# Antibody Fv designs against chicken otoraplin

Target, otoraplin from Gallus gallus: IFMDKLASKKLCADDDCVYTISLVRAEEDYNAPDCRFINIKKGQLIYVYSKLVKEKESGEFWAGSVYGEEYEDHMGTVGYFPRSLVSEQHVYQEANKTIPTTDIDFFCE

Starting Fv, numbered sequentially along each chain: VH: QVQLVQSGAEVKKPGASVKVSCKASGYDFLLGHSHWVRQAPGQGLEWMGRIFVFLGETKYAPRLQDRVTMTRDTSTSTVYMELSSLRSEDTAVYYCARPLPGRHGTRIVWGQGTTVTVSS VL: DVVMTQSPLSLPVTLGQPASISCKSSQSLVHSDGDTFLNWFQQRPGQSPRRLIYKASDRASGVPDRFSGSGSGTDFTLKISRVEAEDVGVYYCMQSLKKPRTFGQGTRLEIK

Predicted structure:
Amino acid sequence: IFMDKLASKKLCADDDCVYTISLVRAEEDYNAPDCRFINIKKGQLIYVYSKLVKEKESGEFWAGSVYGEEYEDHMGTVGYFPRSLVSEQHVYQEANKTIPTTDIDFFCE
Amino acid sequence: QVQLVQSGAEVKKPGASVKVSCKASGYDFLLGHSHWVRQAPGQGLEWMGRIFVFLGETKYAPRLQDRVTMTRDTSTSTVYMELSSLRSEDTAVYYCARPLPGRHGTRIVWGQGTTVTVSS
Amino acid sequence: DVVMTQSPLSLPVTLGQPASISCKSSQSLVHSDGDTFLNWFQQRPGQSPRRLIYKASDRASGVPDRFSGSGSGTDFTLKISRVEAEDVGVYYCMQSLKKPRTFGQGTRLEIK
């Protein structure tokens, strides 16, 4: 289903928003309110792929997947989470490209 | 260009140890895991273990666990695999491989392989 | 350990014809998230392996669309719709759901 957009623009490390920007650690639990978001637990590591550009009254959300041993050969579920709940442990590649979001960025099941 | 360059061929006697290096370039060394896979002559592939490069945390195949050690040196962007108490069965080509995590799948970069020959 | 069994082990094929390789695992490779942790690798003569397929059916970047993967649970197939000279080599399935990661024995593809 196509969900409402959280933002009109995103920051990425590459034009296709596929390269990993950073590794972050969850400082708090987060329970996904709908399918656009992912669940995180305090202490987990998360690979970040894009950073939504904050609009006026909206929160700041980043897109990523939880690090896991089994997910090395393919990516786990990608979803949004609040930037305020994580700390960047390492930046692999700066997110210098501003890309418009599309309906697909908020399509989930 | 992302590249993994391994150390050169080694000839060892049974009971010795070997340490193979794998130097990374063209990307941030701390990204993801570094795996080691070996291939005996005319045989298939065997996973030996991996190191999570950011934390230095290792996991090894159980049948090699007592003999293999993997380490990294962030200052030289190099991972190492050391195999001790060598036997003739350890004669193989040893590969390092790095899955590079990303949004739409993981690209895997491989080193060129290092031939280790164990003979008396 | 999860045992991966490939067949055939040797596969002579005429240029331009299809090829099919089977891989069976001793355990289901379906993760609780619904994804299947089965990979296919190609090793050309004298070269390092490269990944062709992940998630049983997803083609890795840069892999020609004549390669396809299918199957679920414990039974998997790699197909090459039209074999080209550059496809000569050994093909391995690998499971990445359980540690240690394990490979099939390999299937040697040759042009006859």

All structures and outcomes here are computed predictions, not laboratory measurements.

## Heavy H33->R

Suppose someone swaps in heavy H33->R. Is that a predicted upgrade for binding?

No, more of a wash, and the parent sequence stays. In CDR-H1, histidine hydrogen-bonds to target Y67 and E72. Arginine keeps the first bond and forms salt bridges with target E69 and E72. However, light R101 loses its own bridge to target E72, so the new charge pairing may partly replace an existing one.

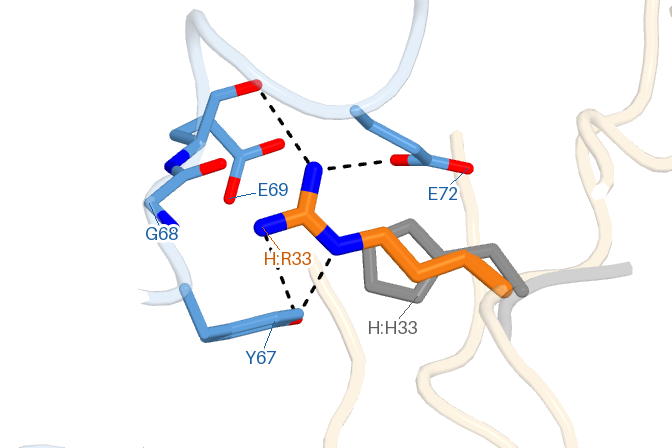
Heavy H33->R, with the old side chain gray, the new one orange, and target Y67, G68, E69 and E72 blue. Only one of the repeated predictions is pictured each time, with dashes for its possible hydrogen bonds; some don't hold up in repeat predictions, and the text doesn't count them.

## Heavy G102->V + light Y54->T

Does heavy G102->V + light Y54->T reduce the binder's hold on the target?

No, the predicted hold becomes firmer, and this design becomes the parent sequence. In CDR-H3, glycine only grazes the target, whereas valine makes a nonpolar contact with target V18. In the light framework, threonine trades tyrosine's contact with target H74 for a hydrogen bond to the backbone of target D73. Either mutation could account for the gain.

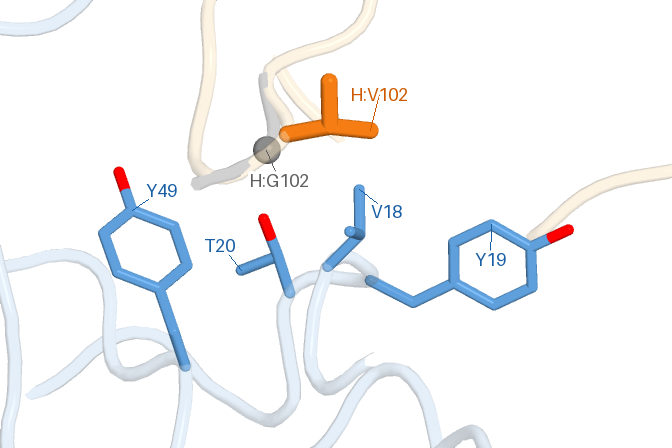
Heavy G102->V beside target V18, Y19, T20 and Y49.

## Heavy L30->Y + heavy P101->T + light F37->H

Might heavy L30->Y + heavy P101->T + light F37->H make this a weaker binder?

Yes, it is predicted to be weaker, so the mutations are dropped. Heavy Y30 still touches target H90, but heavy T101 exchanges proline's contact with target Y47 for Y49. Light H37 keeps target E70 while losing Y71 and H74, and heavy F54 parts from target Q89 and H90. Lost aromatic packing may explain the decline, though no single mutation can be blamed.

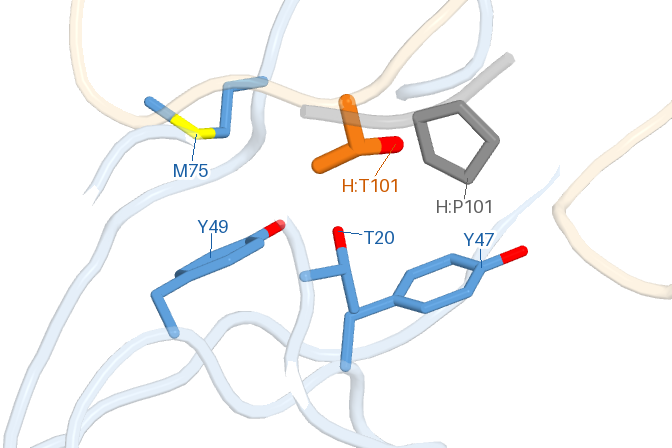
Heavy P101->T among target T20, Y47, Y49 and M75.

## Heavy L31->D + heavy V102->R

Does heavy L31->D + heavy V102->R help or hurt the modelled interaction?

Neither, really, so the parent sequence stands. Aspartate in CDR-H1 retains leucine's contact with target Y92 but not T20. Arginine still meets target V18 and adds a salt bridge to target D73. The pose shifts, and CDR-H3 loses its backbone hydrogen bonds to target V18 and T20, which may cancel the new attraction.

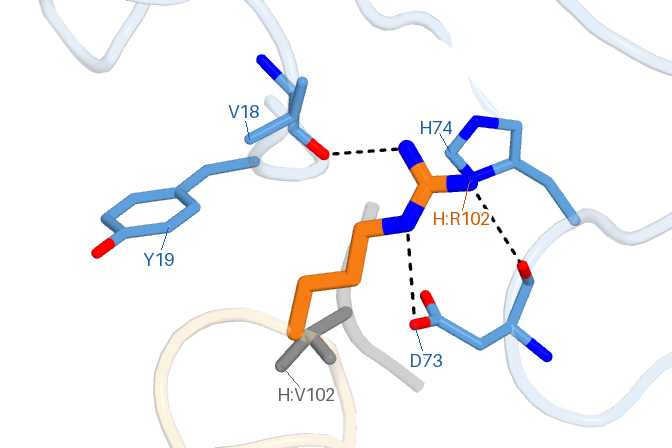
Heavy V102->R near target V18, Y19, D73 and H74, with the old binder laid onto the new pose.

## Heavy L31->D + heavy T106->N

If we introduce heavy L31->D + heavy T106->N, should we expect the binder to improve?

No, expect no meaningful change, and the pair is not kept. In a shifted pose, heavy D31 hydrogen-bonds to target H74, while asparagine in CDR-H3 gives up threonine's contact with target D73. Heavy H33 and heavy H35 lose their hydrogen bonds to target E72. Gains elsewhere, including heavy L55 against target L45, appear to balance these losses.

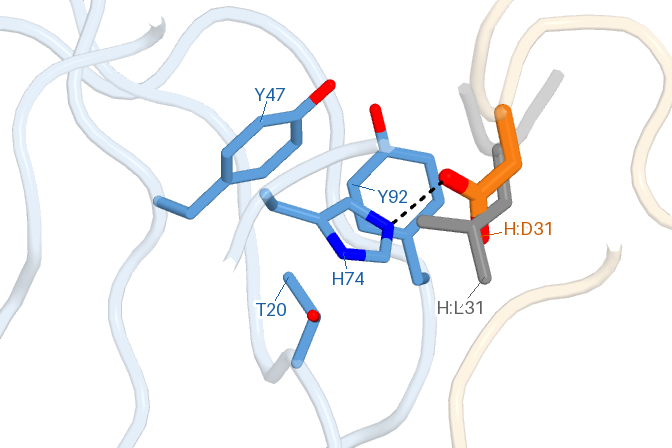
Heavy L31->D with target T20, Y47, H74 and Y92.

## Heavy L31->D + heavy P99->L + heavy V102->R

If heavy L31->D + heavy P99->L + heavy V102->R is made, does binding suffer?

No, predicted binding improves slightly, giving a new parent sequence. Heavy D31 keeps target Y92, and heavy R102 lies against target Y19 instead of valine's partner, V18. Heavy L99 in CDR-H3 gives up proline's contact with target E72, which gains packing from heavy R50 and a salt bridge from light K99.

The other two mutations make no clear difference as a pair, so leucine seems to tip the balance in their company. It hardly reaches the target, suggesting an indirect effect through loop shape.

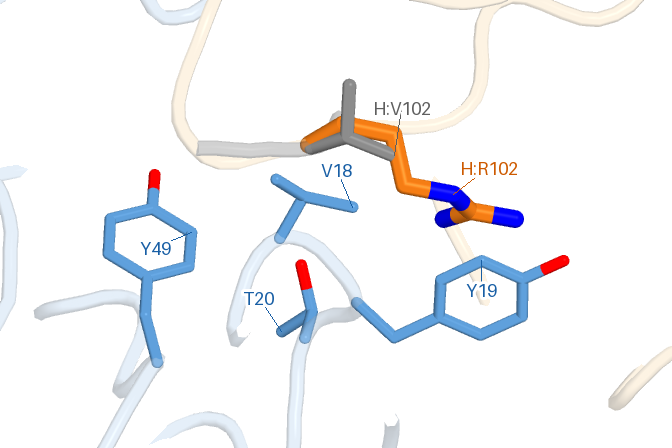
Heavy V102->R beside target V18, Y19, T20 and Y49.

## Heavy H35->N

Suppose heavy H35->N is swapped in. Is that an upgrade?

No, the prediction is a wash, and histidine stays. This CDR-H1 residue only brushes target E72 in the parent sequence, and asparagine makes no lasting target contact. There seems to be little here to lose.

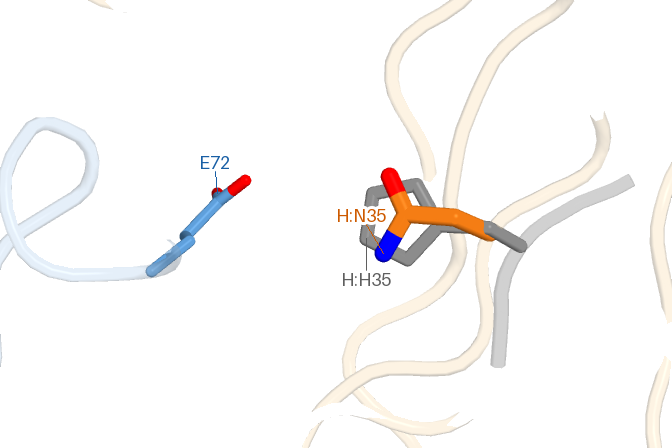
Heavy H35->N near target E72.

## Light D35->N + light F37->L

Does light D35->N + light F37->L loosen the binder's hold?

No, the computed hold is essentially unaffected, and the parent sequence remains. Both new CDR-L1 side chains touch target H74, whereas aspartate has no steady partner and phenylalanine rests on target Y71. Light N39 gains a hydrogen bond to target D73, but salt bridges from heavy K59 to target E69 and from light K99 to target E72 disappear, plausibly evening out the exchange.

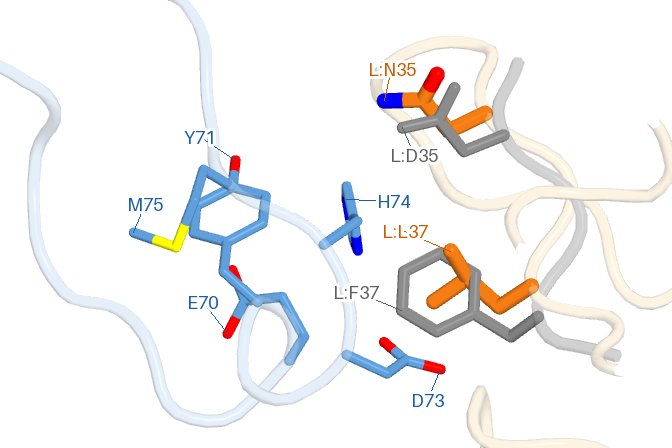
Light D35->N + light F37->L with target E70, Y71, D73, H74 and M75.

## Heavy H104->V + light H31->F

Is the Fv a weaker binder with heavy H104->V + light H31->F?

Yes, weaker by prediction, so both histidines stay. Valine in CDR-H3 makes fuller contact with target V18, and phenylalanine in CDR-L1 touches target E70 as histidine does. Elsewhere, heavy R102 leaves target Y19 and light K99 loses its bridge to target E72. A nonpolar ring may suit an acidic neighbor poorly, but neither mutation is tried alone.

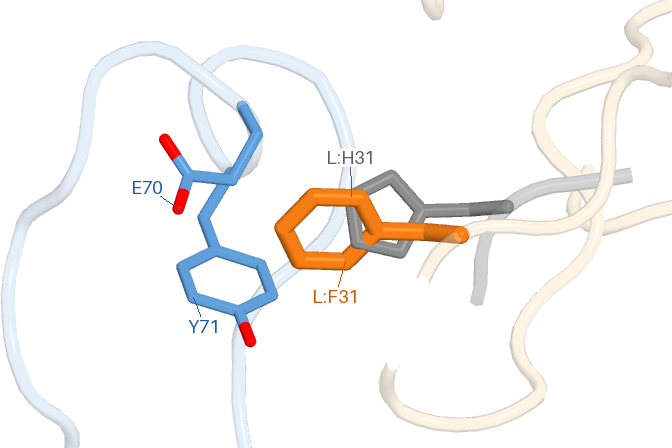
Light H31->F beside target E70 and Y71.

## Heavy R50->H + light H31->R + light D35->F

Does heavy R50->H + light H31->R + light D35->F help or hurt?

It hurts the predicted interaction greatly and is discarded. Histidine in CDR-H2, shorter and mostly neutral, loses arginine's salt bridge to target E72. Light R31 bridges to target E70, and light F35 meets target Y71 and M75. Yet the pose shifts, and heavy P101 loses its contacts with target T20 and Y47. The added contacts apparently cannot repay those losses.

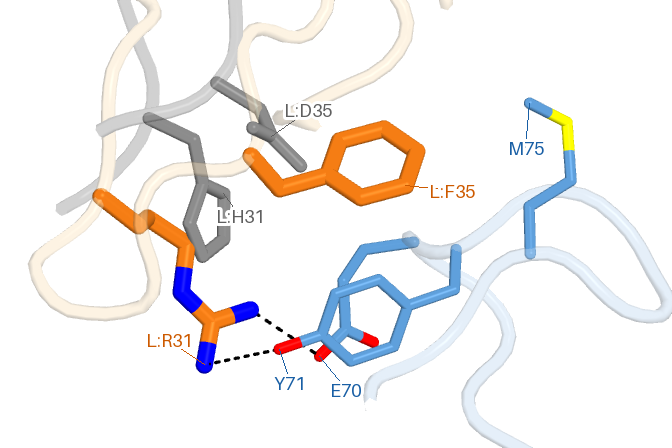
Light H31->R + light D35->F with target E70, Y71 and M75.

## Heavy R50->Y + heavy P101->L

Should we expect an improvement from heavy R50->Y + heavy P101->L?

No, expect a decline, which leaves the parent sequence in place. Tyrosine touches target E72 and hydrogen-bonds to the backbone of target E69, but cannot form arginine's salt bridge. Leucine preserves proline's contacts and adds target M75. Heavy K59 also loses its bridge to target E69, so reduced charge pairing is a plausible cause.

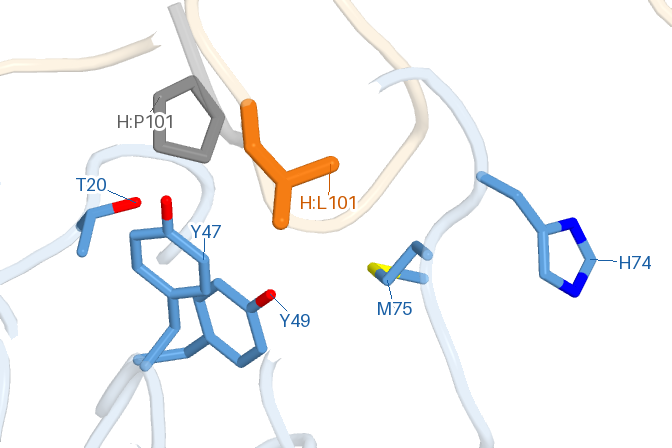
Heavy P101->L among target T20, Y47, Y49, H74 and M75.

## Heavy R50->T + light K55->F

If we make heavy R50->T + light K55->F, does binding suffer?

Yes, modelled binding suffers, and neither mutation is kept. Threonine scarcely reaches target E72, so the salt bridge is gone. Phenylalanine in CDR-L2 settles against target D73 and H74, where lysine makes no steady contact. All three designs replacing heavy R50 fare worse, which suggests its charge matters, although each carries other mutations.

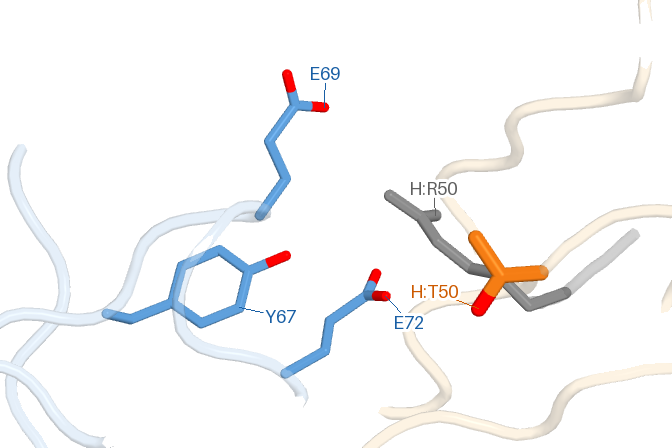
Heavy R50->T near target Y67, E69 and E72.

## Heavy F52->V + heavy L99->R + heavy H104->I

Suppose someone tries heavy F52->V + heavy L99->R + heavy H104->I. Is that an upgrade?

No, it is a large predicted downgrade and is set aside. The complex cannot be modelled with confidence, so there are no new contacts to explain the result. In the parent sequence, heavy F52 in CDR-H2 rests on target L45 and Y67, while the other two positions only skim the target. Losing that ring or disturbing CDR-H3 could be responsible.

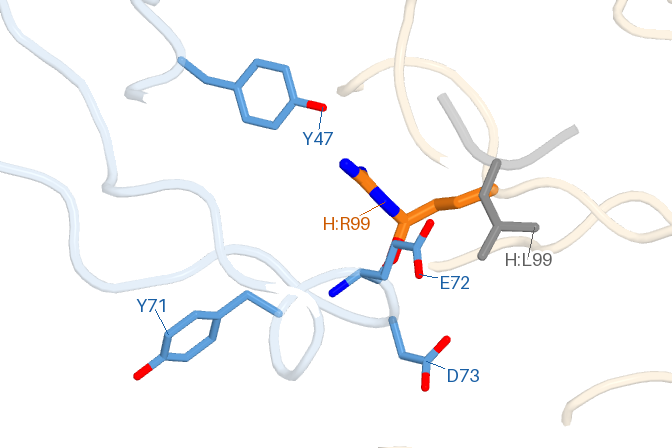
Heavy L99->R with target Y47, Y71, E72 and D73.

## Light F37->L

Does light F37->L on its own reduce the hold on the target?

No, the predicted hold is slightly firmer, and leucine enters the parent sequence. It contacts target H74 in place of phenylalanine's partner, Y71, and the hydrogen bond from light D33 makes the same switch. The smaller side chain may let CDR-L1 settle around target H74.

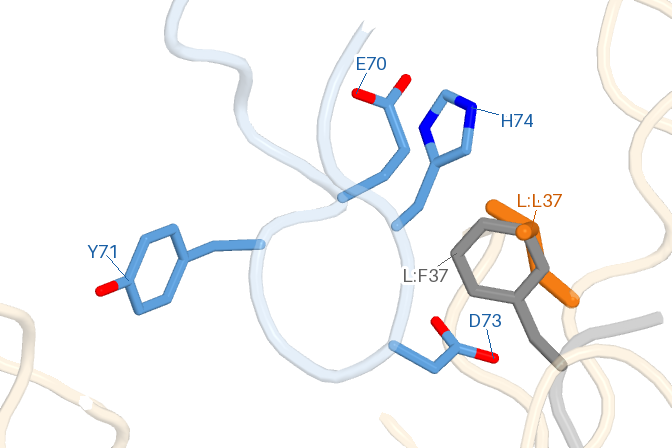
Light F37->L beside target E70, Y71, D73 and H74.

## Light D35->N + light R101->Y

Might light D35->N + light R101->Y make the binder weaker?

It is in fact predicted to be stronger, and both mutations join the parent sequence. Asparagine stays against target H74 without aspartate's hydrogen bond. Tyrosine in CDR-L3 gives up arginine's salt bridge to target E72 and makes little contact. Meanwhile, target D73 gains a hydrogen bond from heavy T106 and a salt bridge from light R51.

Only the tyrosine separates this design from the earlier, neutral light D35->N + light F37->L design. It therefore seems to supply the gain, perhaps by letting other residues fit the acidic loop better.

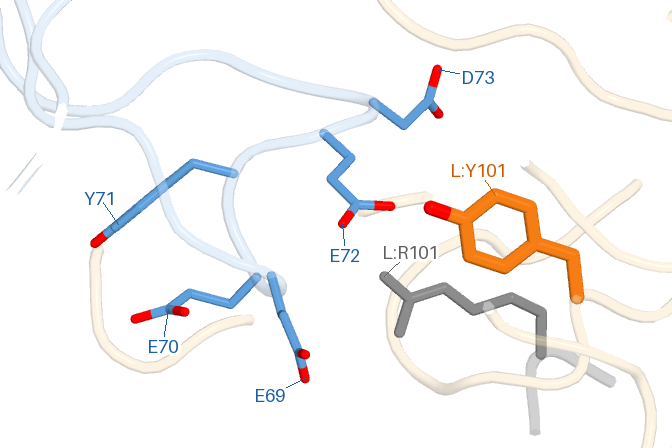
Light R101->Y near target E69, E70, Y71, E72 and D73.

## Heavy G32->Y + heavy G105->I

Does heavy G32->Y + heavy G105->I help or hurt the interaction?

It is predicted to hurt slightly, so both glycines stay. Neither makes much contact in the parent sequence. Tyrosine in CDR-H1 reaches target Y47, Y67 and M75, while isoleucine in CDR-H3 only grazes target D73 and H74. Heavy D28 loses its contacts with target H90 and Y92, suggesting that the added bulk displaces CDR-H1.

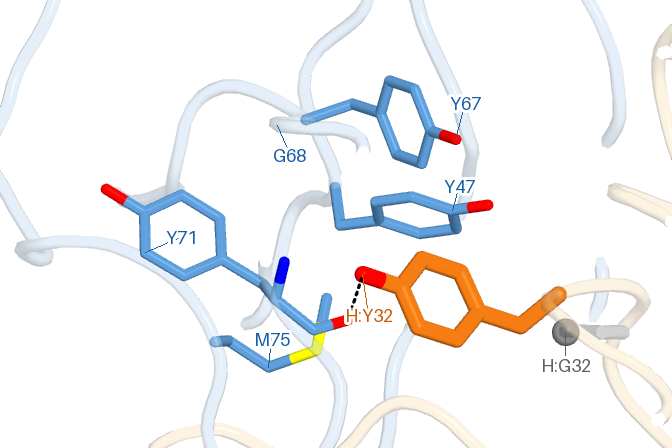
Heavy G32->Y among target Y47, Y67, G68, Y71 and M75.

## The best design and what the target wants

The best design carries heavy L31->D + heavy P99->L + heavy G102->R + light D35->N + light F37->L + light Y54->T + light R101->Y. It ranks far above the start, with a confidently predicted interface.

Its sequence: VH: QVQLVQSGAEVKKPGASVKVSCKASGYDFLDGHSHWVRQAPGQGLEWMGRIFVFLGETKYAPRLQDRVTMTRDTSTSTVYMELSSLRSEDTAVYYCARLLPRRHGTRIVWGQGTTVTVSS VL: DVVMTQSPLSLPVTLGQPASISCKSSQSLVHSDGNTLLNWFQQRPGQSPRRLITKASDRASGVPDRFSGSGSGTDFTLKISRVEAEDVGVYYCMQSLKKPYTFGQGTRLEIK

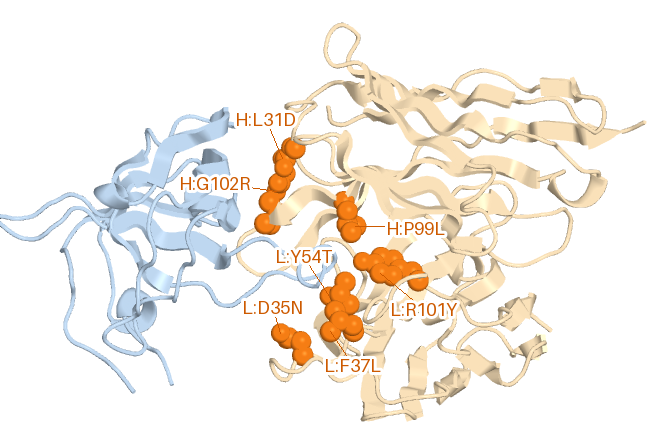
The whole final complex, with the target pale blue, the binder pale orange and side chains that differ from the start as orange spheres.

The predictions favor well-placed positive charges and hydrogen-bond donors around the target's acidic loop. Heavy R50 and light K99 pair with target E72, heavy K59 with target E69, and light R51 with target D73. Small polar side chains at heavy T106, light N39 and light S96 also bond to target D73, while light D33, light N35 and light L37 surround target H74. More charge is not always favored: arginine offers no gain at heavy 33, and tyrosine outperforms it at light 101.

On the target's strands, the favored designs keep aromatic rings, with heavy F52 on target L45 and neighboring loop residue Y67, and heavy F54 on target L23, Q89 and H90. Heavy D28 supplies a hydrogen bond to target H90. In CDR-H3, heavy P101 and heavy R103 bond through their backbones to target T20 and V18, and the long side chain of heavy R102 covers target Y19.

The predictions argue against replacing heavy R50, heavy F52, heavy P101 or light H31, and mildly against enlarging heavy G32 and heavy G105, though all these cautions come from combined mutations. They favor preserving the fit of the whole interface over adding contacts at any one position.